Side-chain substitutions in a minibinder for a Pseudonocardia DUF3558 protein

The target is a DUF3558 domain-containing protein from Pseudonocardia.

Target sequence: MTTSPRIAAAIGAAALLALLGTGCQRPVDPAAGTASSPASAAQEAGSTEPLDACALLPAGQVEELIGPHDGGTPSSAPNSNGGGCVWENPDNYYSVSIDCGQTGTAVNGLPEWEPALGPERPLPDEMREFGANSGSVQFVADTRDCLTQVVRSSSGGDLDAAVVLARQIRDDLG

Starting binder sequence: MIDFQPLFQNMLIYYRLYRRGDSTLFEKQVERLYRFLVDNGYPEIAEKVKELAYTDFKKLEELLREVER

Predicted starting complex, target first:
């Protein structure tokens, strides 16, 4: 019996989904790539070259954590020097990830905690767990609001490994 | 069975990137979670995941925690 009555009942409904578009309705052109929006003078004054977060961890170090992986998928936003990278083991979905905001996003320390992510759990060295049992650490590096996560267990994230990576990343970025 | 916790925990970081304007990883992860749920016999939940991921991430999180029970 694959149905769970509790979940099926909660779904009931009324979900007329045609508006969400069964496909690409959500993917707006994130790169709006032609002419830029002119509203962000601060971005024009600051660096627009994204952080190469995939260069922050050697592939061998990632392999020691999660096994064979995909080499890292970079991510960035337009007109931002922030950046991220996600390495994933496709066989078991274990992963290592980094996300750092732009320089200047954390000049006053860690941002206000988001209660929707669960209870706040501060750590030593001005770090903070990002979500309960998530294996993720929020920290400041080079005035950036950074987060790193290690998932290499079926029972949850590996916070100790994430803290080690966070210290390494902080040291590398300054 | 296969624990989908790793897939869900990744979504938190990808959702943060999505809110910053880079939707590529989040959209990929939503599709991956959808496919995982269908392949493991939960197609109705997979449809809800696809809907909630873009409309109410908090309800998505609640749904997935209930499925694990």
């Amino acid at each position: 019996m694959t149905t769970s009555p509790r979940i099926a009942a909660a779904i009931g409904a009324a979900a007329l989904l045609a508006l969400l578009g069964t496909g690409c309705q959500r993917p707006v052109d994130p790169a709006a790539g032609t002419a830029s929006s002119p509203a962000s003078a601060a971005q024009e004054a600051g660096s627009t070259e994204p952080l190469d977060a995939c260069a922050l961890l050697p592939a061998g170090q990632v392999e020691e954590l999660i096994g064979p992986h995909d080499g890292g998928t970079p991510s960035s936003a337009p007109n931002s020097n922030g950046g991220g990278c996600v390495w994933e083991n496709p066989d078991n979905y274990y992963s290592v990830s980094i996300d750092c905001g732009q320089t200047g996003t954390a000049v006053n320390g860690l941002p206000e905690w988001e209660p929707a992510l669960g209870p706040e759990r501060p750590l030593p060295d001005e770090m903070r767990e990002f979500g309960a049992n998530s294996g993720s650490v929020q920290f400041v590096a080079d005035t950036r609001d950074c987060l790193t996560q290690v998932v290499r267990s079926s029972s949850g994230g590996d916070l100790d490994a994430a803290v080690v990576l966070a210290r390494q990343i902080r040291d590398d970025l300054g | 069975m296969i624990d989908f916790q790793p897939l869900f925990q990744n979504m938190l970081i990808y959702y943060r990137l999505y809110r910053r304007g880079d939707s590529t990883l989040f959209e990929k992860q939503v599709e991956r979670l959808y496919r995982f749920l269908v392949d493991n016999g939960y197609p109705e939940i997979a449809e809800k995941v696809k809907e909630l991921a873009y409309t109410d991430f908090k309800k998505l999180e609640e749904l997935l925690r209930e499925v694990e029970r």

All structures and binding effects described here come from prediction rather than measurement.

Round 1 applies Gln9→Glu, Ile13→Glu, Leu17→Ile and Glu66→Met to the parent, meaning the best design so far, here the starting binder. Predicted affinity declines. Three changes lie in helix 1 and one in helix 4, but neither design docks reliably, so contacts cannot explain the difference.

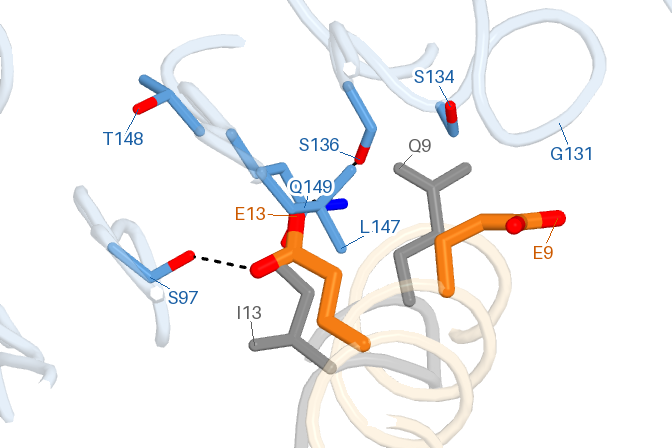
Ile13→Glu and Gln9→Glu near target Ser134, Leu147 and Gln149, with old side chains gray, new ones orange and target residues blue. Here and below, any dashes link polar atoms that lie close in one sampled model; the text follows the consensus of the predictions, so the two can differ.

With Asn10→Tyr in round 2, modelled binding holds about steady. The helix 1 tyrosine has a defined position, lying against target Val86, Glu88 and Ser95 and hydrogen bonding to Glu88. These contacts bring no clear advantage, and the parent stays.

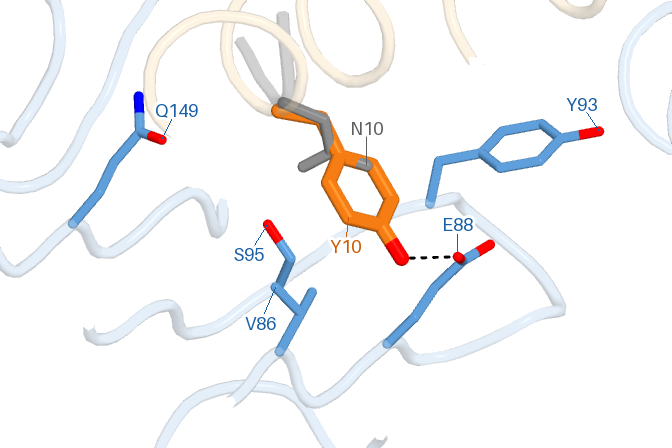
Asn10→Tyr near target Val86, Glu88 and Ser95, with the old binder overlaid on the new pose.

Round 3 combines Pro6→Asp, Tyr14→Arg, Glu27→Asp and Gly41→Lys, and the predicted interface is about as good as the parent's. The changes span helix 1, helix 2 and a loop. Both designs lack a dependable pose, so the tie says little about these positions.

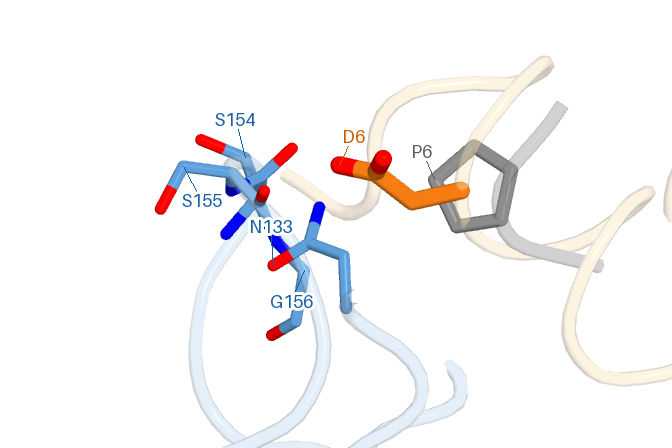
Pro6→Asp near target Asn133, Ser154 and Ser155, with the old binder overlaid on the new pose.

For Asn10→Ala in round 4, predicted affinity improves. The binder now has a defined pose, with the alanine just grazing target Ser95 and Gln149. So little contact suggests that the benefit is indirect: a methyl group needs little room, and alanine favors a helix more than asparagine does. This design becomes the parent.

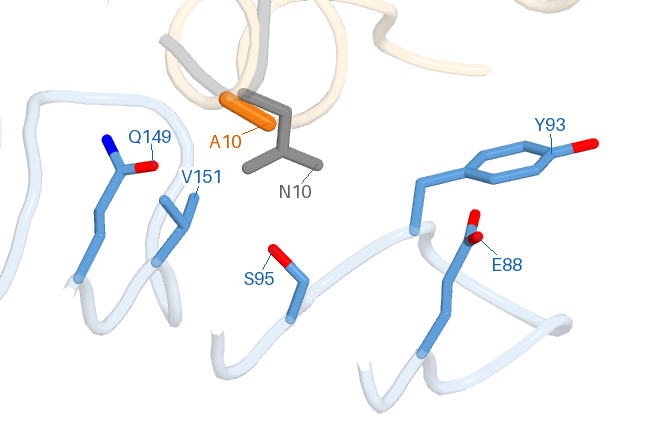
Asn10→Ala near target Ser95, Gln149 and Val151.

With Asp3→Gln in round 5, binding is expected to stay about the same. The aspartate, in the binder's N-terminal loop, hydrogen bonds to target Ser154, whereas glutamine only brushes it. The pose shifts, and binder Gln9 leaves target Gly156. The parent is retained.

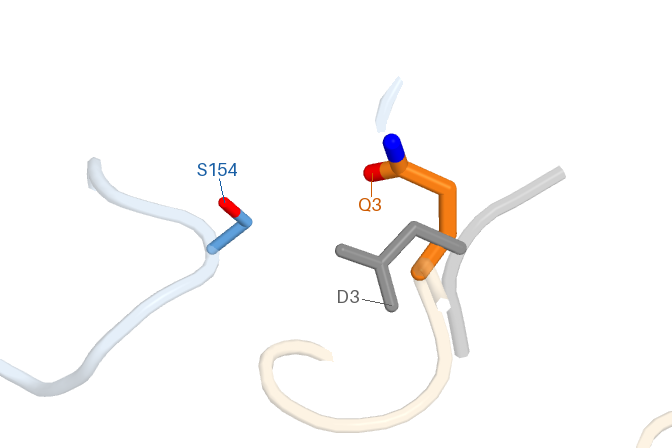
Asp3→Gln beside target Ser154.

Round 6 introduces Gln9→Ser, Ile13→Trp, Tyr14→Met and Gly21→Trp. The predicted interface is poorer than the parent's, with no reliable pose. In the parent, Gln9 meets target Val151 and Gly156, Ile13 meets Leu147 and Tyr14 meets Val86, while Gly21 has no lasting contact. Reshaping three contact residues of helix 1 may spoil the fit, but none can be singled out.

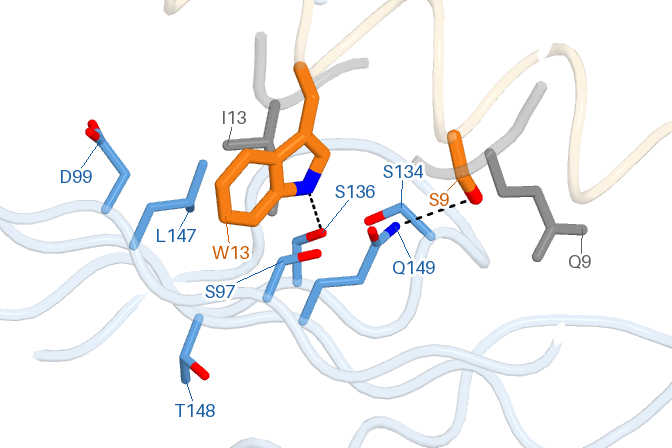
Ile13→Trp and Gln9→Ser near target Ser134, Leu147 and Gln149.

For Gln9→Ile, Ile13→Ala, Arg19→Lys and Leu25→His in round 7, computed affinity rises. The pose shifts. Ile9 keeps the backbone hydrogen bond to target Gln149 and the contacts with Val151 and Gly156, and adds Ser134. Position 13 trades target Leu147 for Gln149, position 25 in helix 2 trades Ser75 for Thr73 and Val86, and position 19 stays clear of the interface. A branched hydrocarbon plausibly suits Val151, although the credit belongs to the group. All four pass into the new parent.

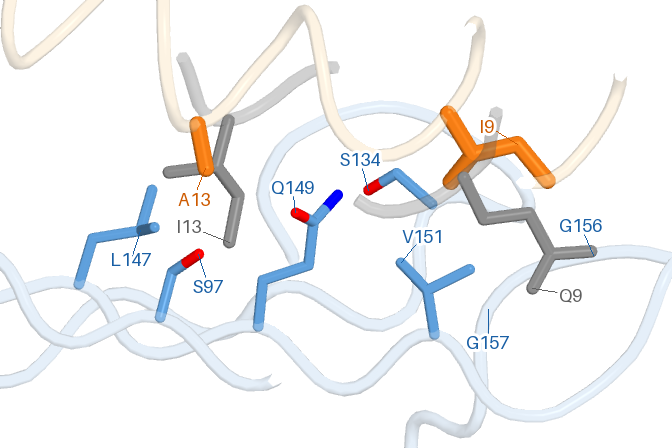
Gln9→Ile and Ile13→Ala near target Ser134, Leu147, Gln149 and Val151.

With Leu7→Val in round 8, predicted binding is essentially unchanged. Both helix 1 side chains rest against target Tyr93, and a shift in pose brings binder Leu12 onto target Phe130. The Tyr93 ring appears to accept either aliphatic partner. The parent keeps leucine.

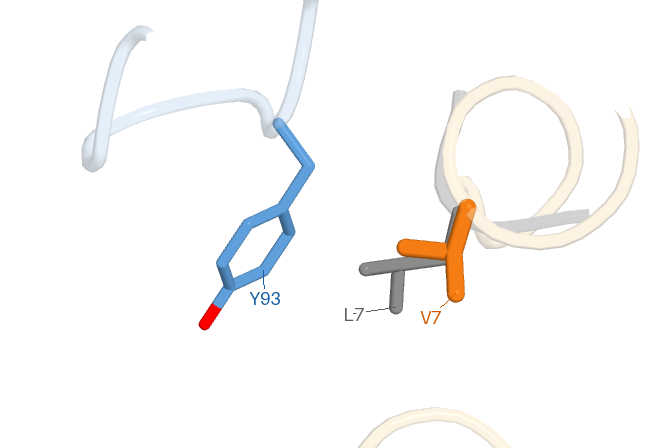
Leu7→Val beside target Tyr93, with the old binder overlaid on the new pose.

Round 9 makes Ile9→Glu, Tyr14→Gly, Arg32→Leu and Phe57→Pro. The modelled interface is far worse than the parent's, and the pose becomes uncertain. A charge replaces the hydrocarbon beside target Val151, while target Glu88 loses both its hydrogen bond from Tyr14 and its salt bridge with Arg32. Phe57 has no regular target contact, but proline could disrupt helix 4, as glycine could helix 1. Any of these may contribute.

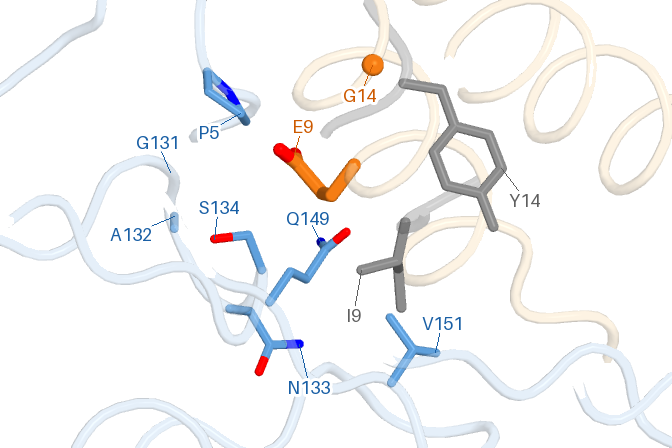
Ile9→Glu and Tyr14→Gly, with target Ser134, Gln149 and Val151 among the residues drawn.

For Arg32→Ala in round 10, predicted affinity falls. From helix 2, the arginine pairs with target Glu88 and lies against Tyr93, and alanine does neither. The pose shifts, and binder Tyr14 also loses its bond to Glu88. New hydrogen bonds, from binder Gln29 to Glu88 and from His25 to the target Thr73 backbone, apparently cannot replace a long cation that serves both an acid and an aromatic ring. Arg32 stays.

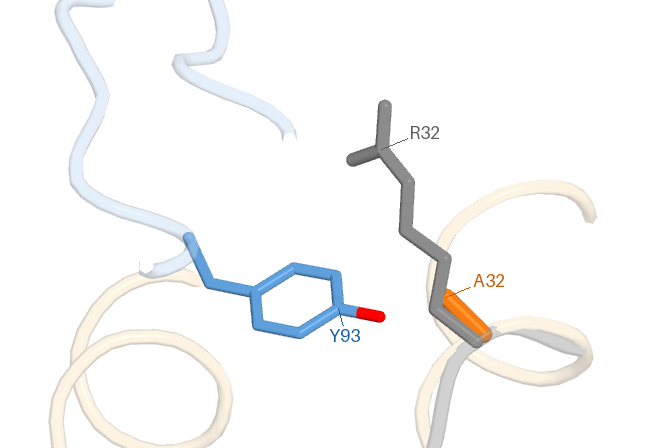
Arg32→Ala near target Tyr93, with the old binder overlaid on the new pose.

With Pro6→Asp, Arg16→Trp, Phe36→Val and Arg65→His in round 11, modelled binding weakens sharply and no trustworthy pose remains. The parent's Pro6 nestles against target Tyr93, Tyr94 and Ser154, and its Arg16 forms salt bridges with Asp99 and Asp145 while touching Phe130 and Leu147. Phe36 has no stable target contact, and Arg65 only skims Ala132. The lost ring packing and charge pairing are plausible causes, though neither is isolated.

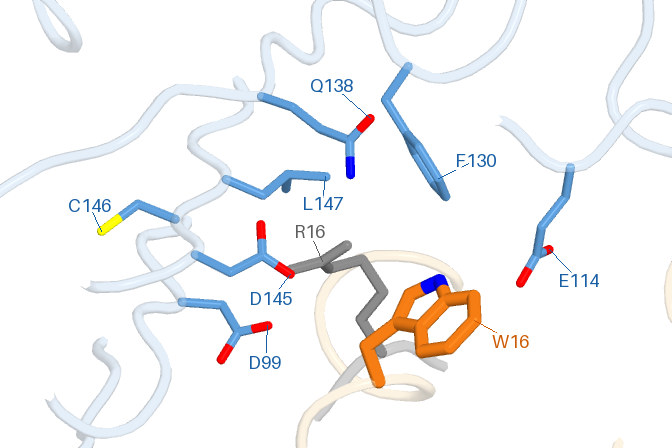
Arg16→Trp near target Asp99, Phe130, Asp145 and Leu147, with the variant overlaid on the earlier pose.

Round 12 brings Ile9→Tyr, Ala10→Trp, Arg16→Leu and Arg20→Glu, all in helix 1. The predicted interface is much poorer than the parent's, and docking is unreliable. Both arginines that pair with target Asp99 disappear, one replaced by a like charge that could repel it. Two large rings may also crowd the surface around target Gln149 and Val151.

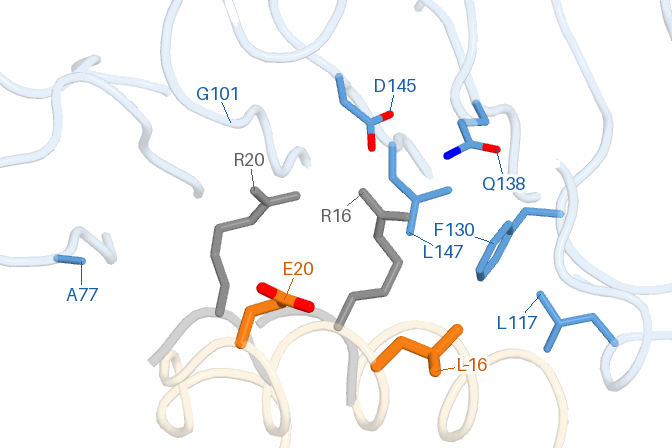
Arg16→Leu and Arg20→Glu, with target Phe130, Asp145 and Leu147 among the residues drawn.

For Gln5→Glu, Tyr14→Phe, Arg20→Leu and Arg35→Ile in round 13, computed affinity drops. Glu5 still touches target Ser154, and neither residue at 35 holds a contact. Phe14 stays against target Val86 but lacks the hydroxyl that bonds to Glu88, and Leu20 gives up the salt bridge, hardly reaching Asp99. The pose also shifts. The two missing polar links offer a likely explanation, and the parent stands.

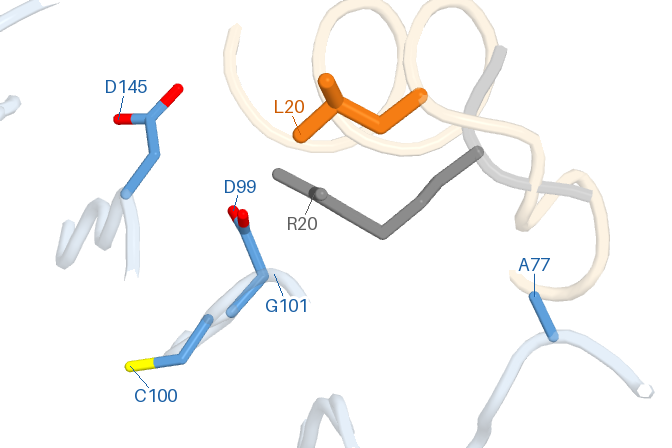
Arg20→Leu near target Asp99 and Asp145.

With Asp3→Ile, Pro6→Tyr, Ala13→Tyr and His25→Gln in round 14, binding is predicted to weaken. The binder adopts a different pose. Ile3 meets target Tyr94 instead of Ser154, while Tyr6 leaves Tyr93 and Tyr94 to hydrogen bond with the backbone of Asn133 and Ser155. Tyr13 reaches target Asp99, Phe130 and Leu147, and Gln25 bonds to Ser75. The larger rings may force this rearrangement, whose many new contacts do not earn it the parent's place.

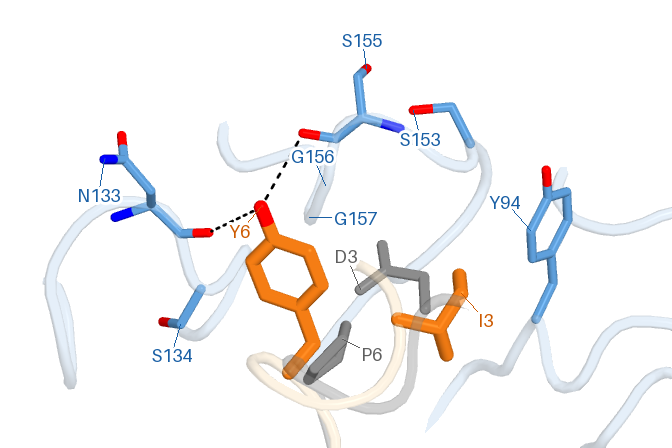
Pro6→Tyr and Asp3→Ile near target Tyr94, Asn133 and Ser155, with the old binder overlaid on the new pose.

Round 15 tests Arg35→Asn, and the predicted interface is worse than the parent's. Neither residue engages the target consistently, so direct contacts do not explain this. The pose shifts, loosening binder Asp3, Leu17 and His25 from target Ser154, Ser75 and Val86, respectively. Asparagine may be a poorer fit for helix 2, and arginine is kept.

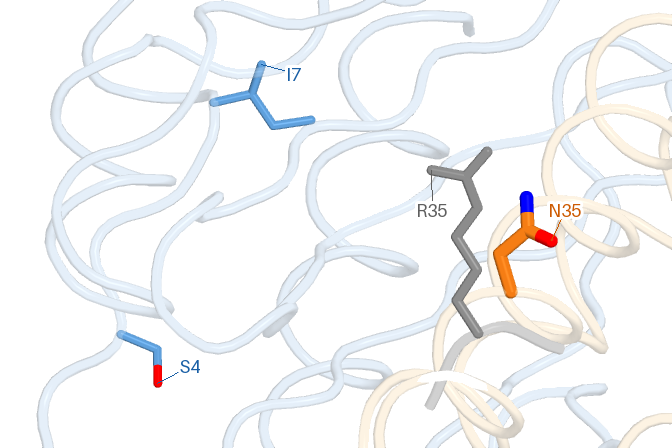
Arg35→Asn, with target Ser4 and Ile7 drawn.

For Ala10→Gln in round 16, predicted affinity is reduced. Glutamine gains a hydrogen bond to target Gln149, but the pose moves. Binder Ala13 slides from Gln149 to Leu147, Tyr14 exchanges its bond to target Glu88 for one to Ser97, and Arg16 loses its salt bridge with Asp99. The extra length seems to displace helix 1, so alanine remains.

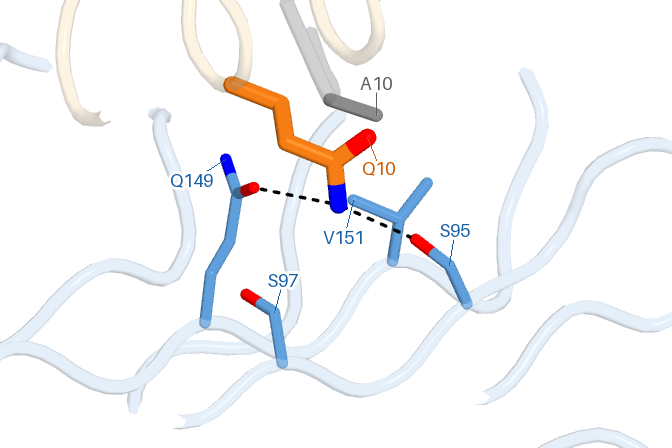
Ala10→Gln near target Ser95, Gln149 and Val151.

With Asp3→Gln in round 17, modelled binding improves greatly. Glutamine stays against target Ser154 without the aspartate's hydrogen bond, and binder Arg65, far away in helix 4, gains a bond to the target Ala132 backbone. These modest changes do not explain so large an effect. The same substitution makes little difference in round 5, so its value appears to depend on the changes from round 7. It is carried forward.

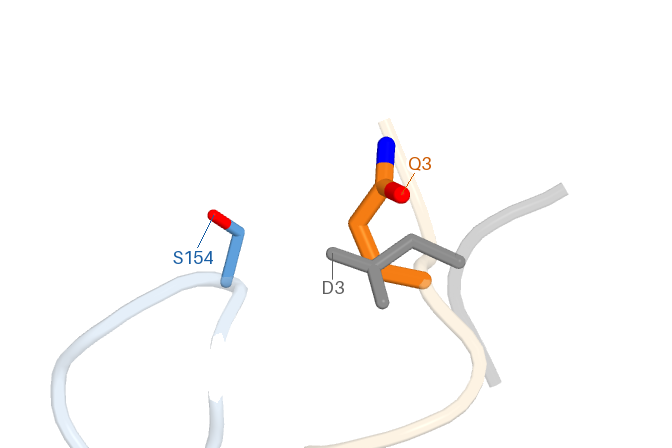
Asp3→Gln next to target Ser154.

This design is the best overall, with a confidently modelled interface and far better predicted binding than the start. It carries Asp3→Gln, Gln9→Ile, Asn10→Ala, Ile13→Ala, Arg19→Lys and Leu25→His.

Final binder sequence: MIQFQPLFIAMLAYYRLYKRGDSTHFEKQVERLYRFLVDNGYPEIAEKVKELAYTDFKKLEELLREVER

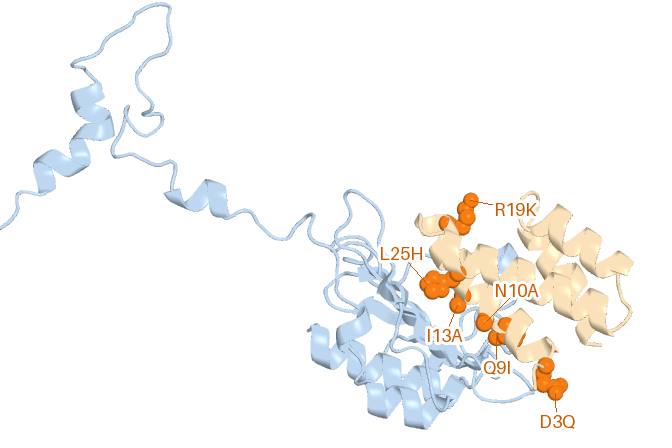
The whole final complex, with the target pale blue, the binder pale orange and side chains that differ from the start as orange spheres.

The predictions favor a binder that lays helix 1 across the target's strands, with compact residues in the middle. Alanine is the best residue tried at position 10, where tyrosine brings no gain and glutamine is a setback. Ile9, against target Ser134 and Val151, and Ala13, against Gln149, are supported as part of a group. Toward the binder's N-terminus, Pro6 meets target Tyr94, leucine or valine at 7 covers Tyr93, and Gln3 beside Ser154 is preferred to aspartate once the round 7 changes are present.

Around this center, the models favor partners for the target's acids: Arg32 and the Tyr14 hydroxyl for Glu88, and Arg16 and Arg20 for Asp99. Only Arg32 is tested alone. His25 adds contact with target Thr73 and Val86, and binder Lys58 and Arg65 bond to the target backbone at Ala116 and Ala132. The predictions discourage removing those acid partners, placing large rings at 6, 9 or 13, or putting an acid at 9, although most of that evidence comes from combined substitutions. They also weigh against asparagine at 35, even though that position makes no lasting contact with the target.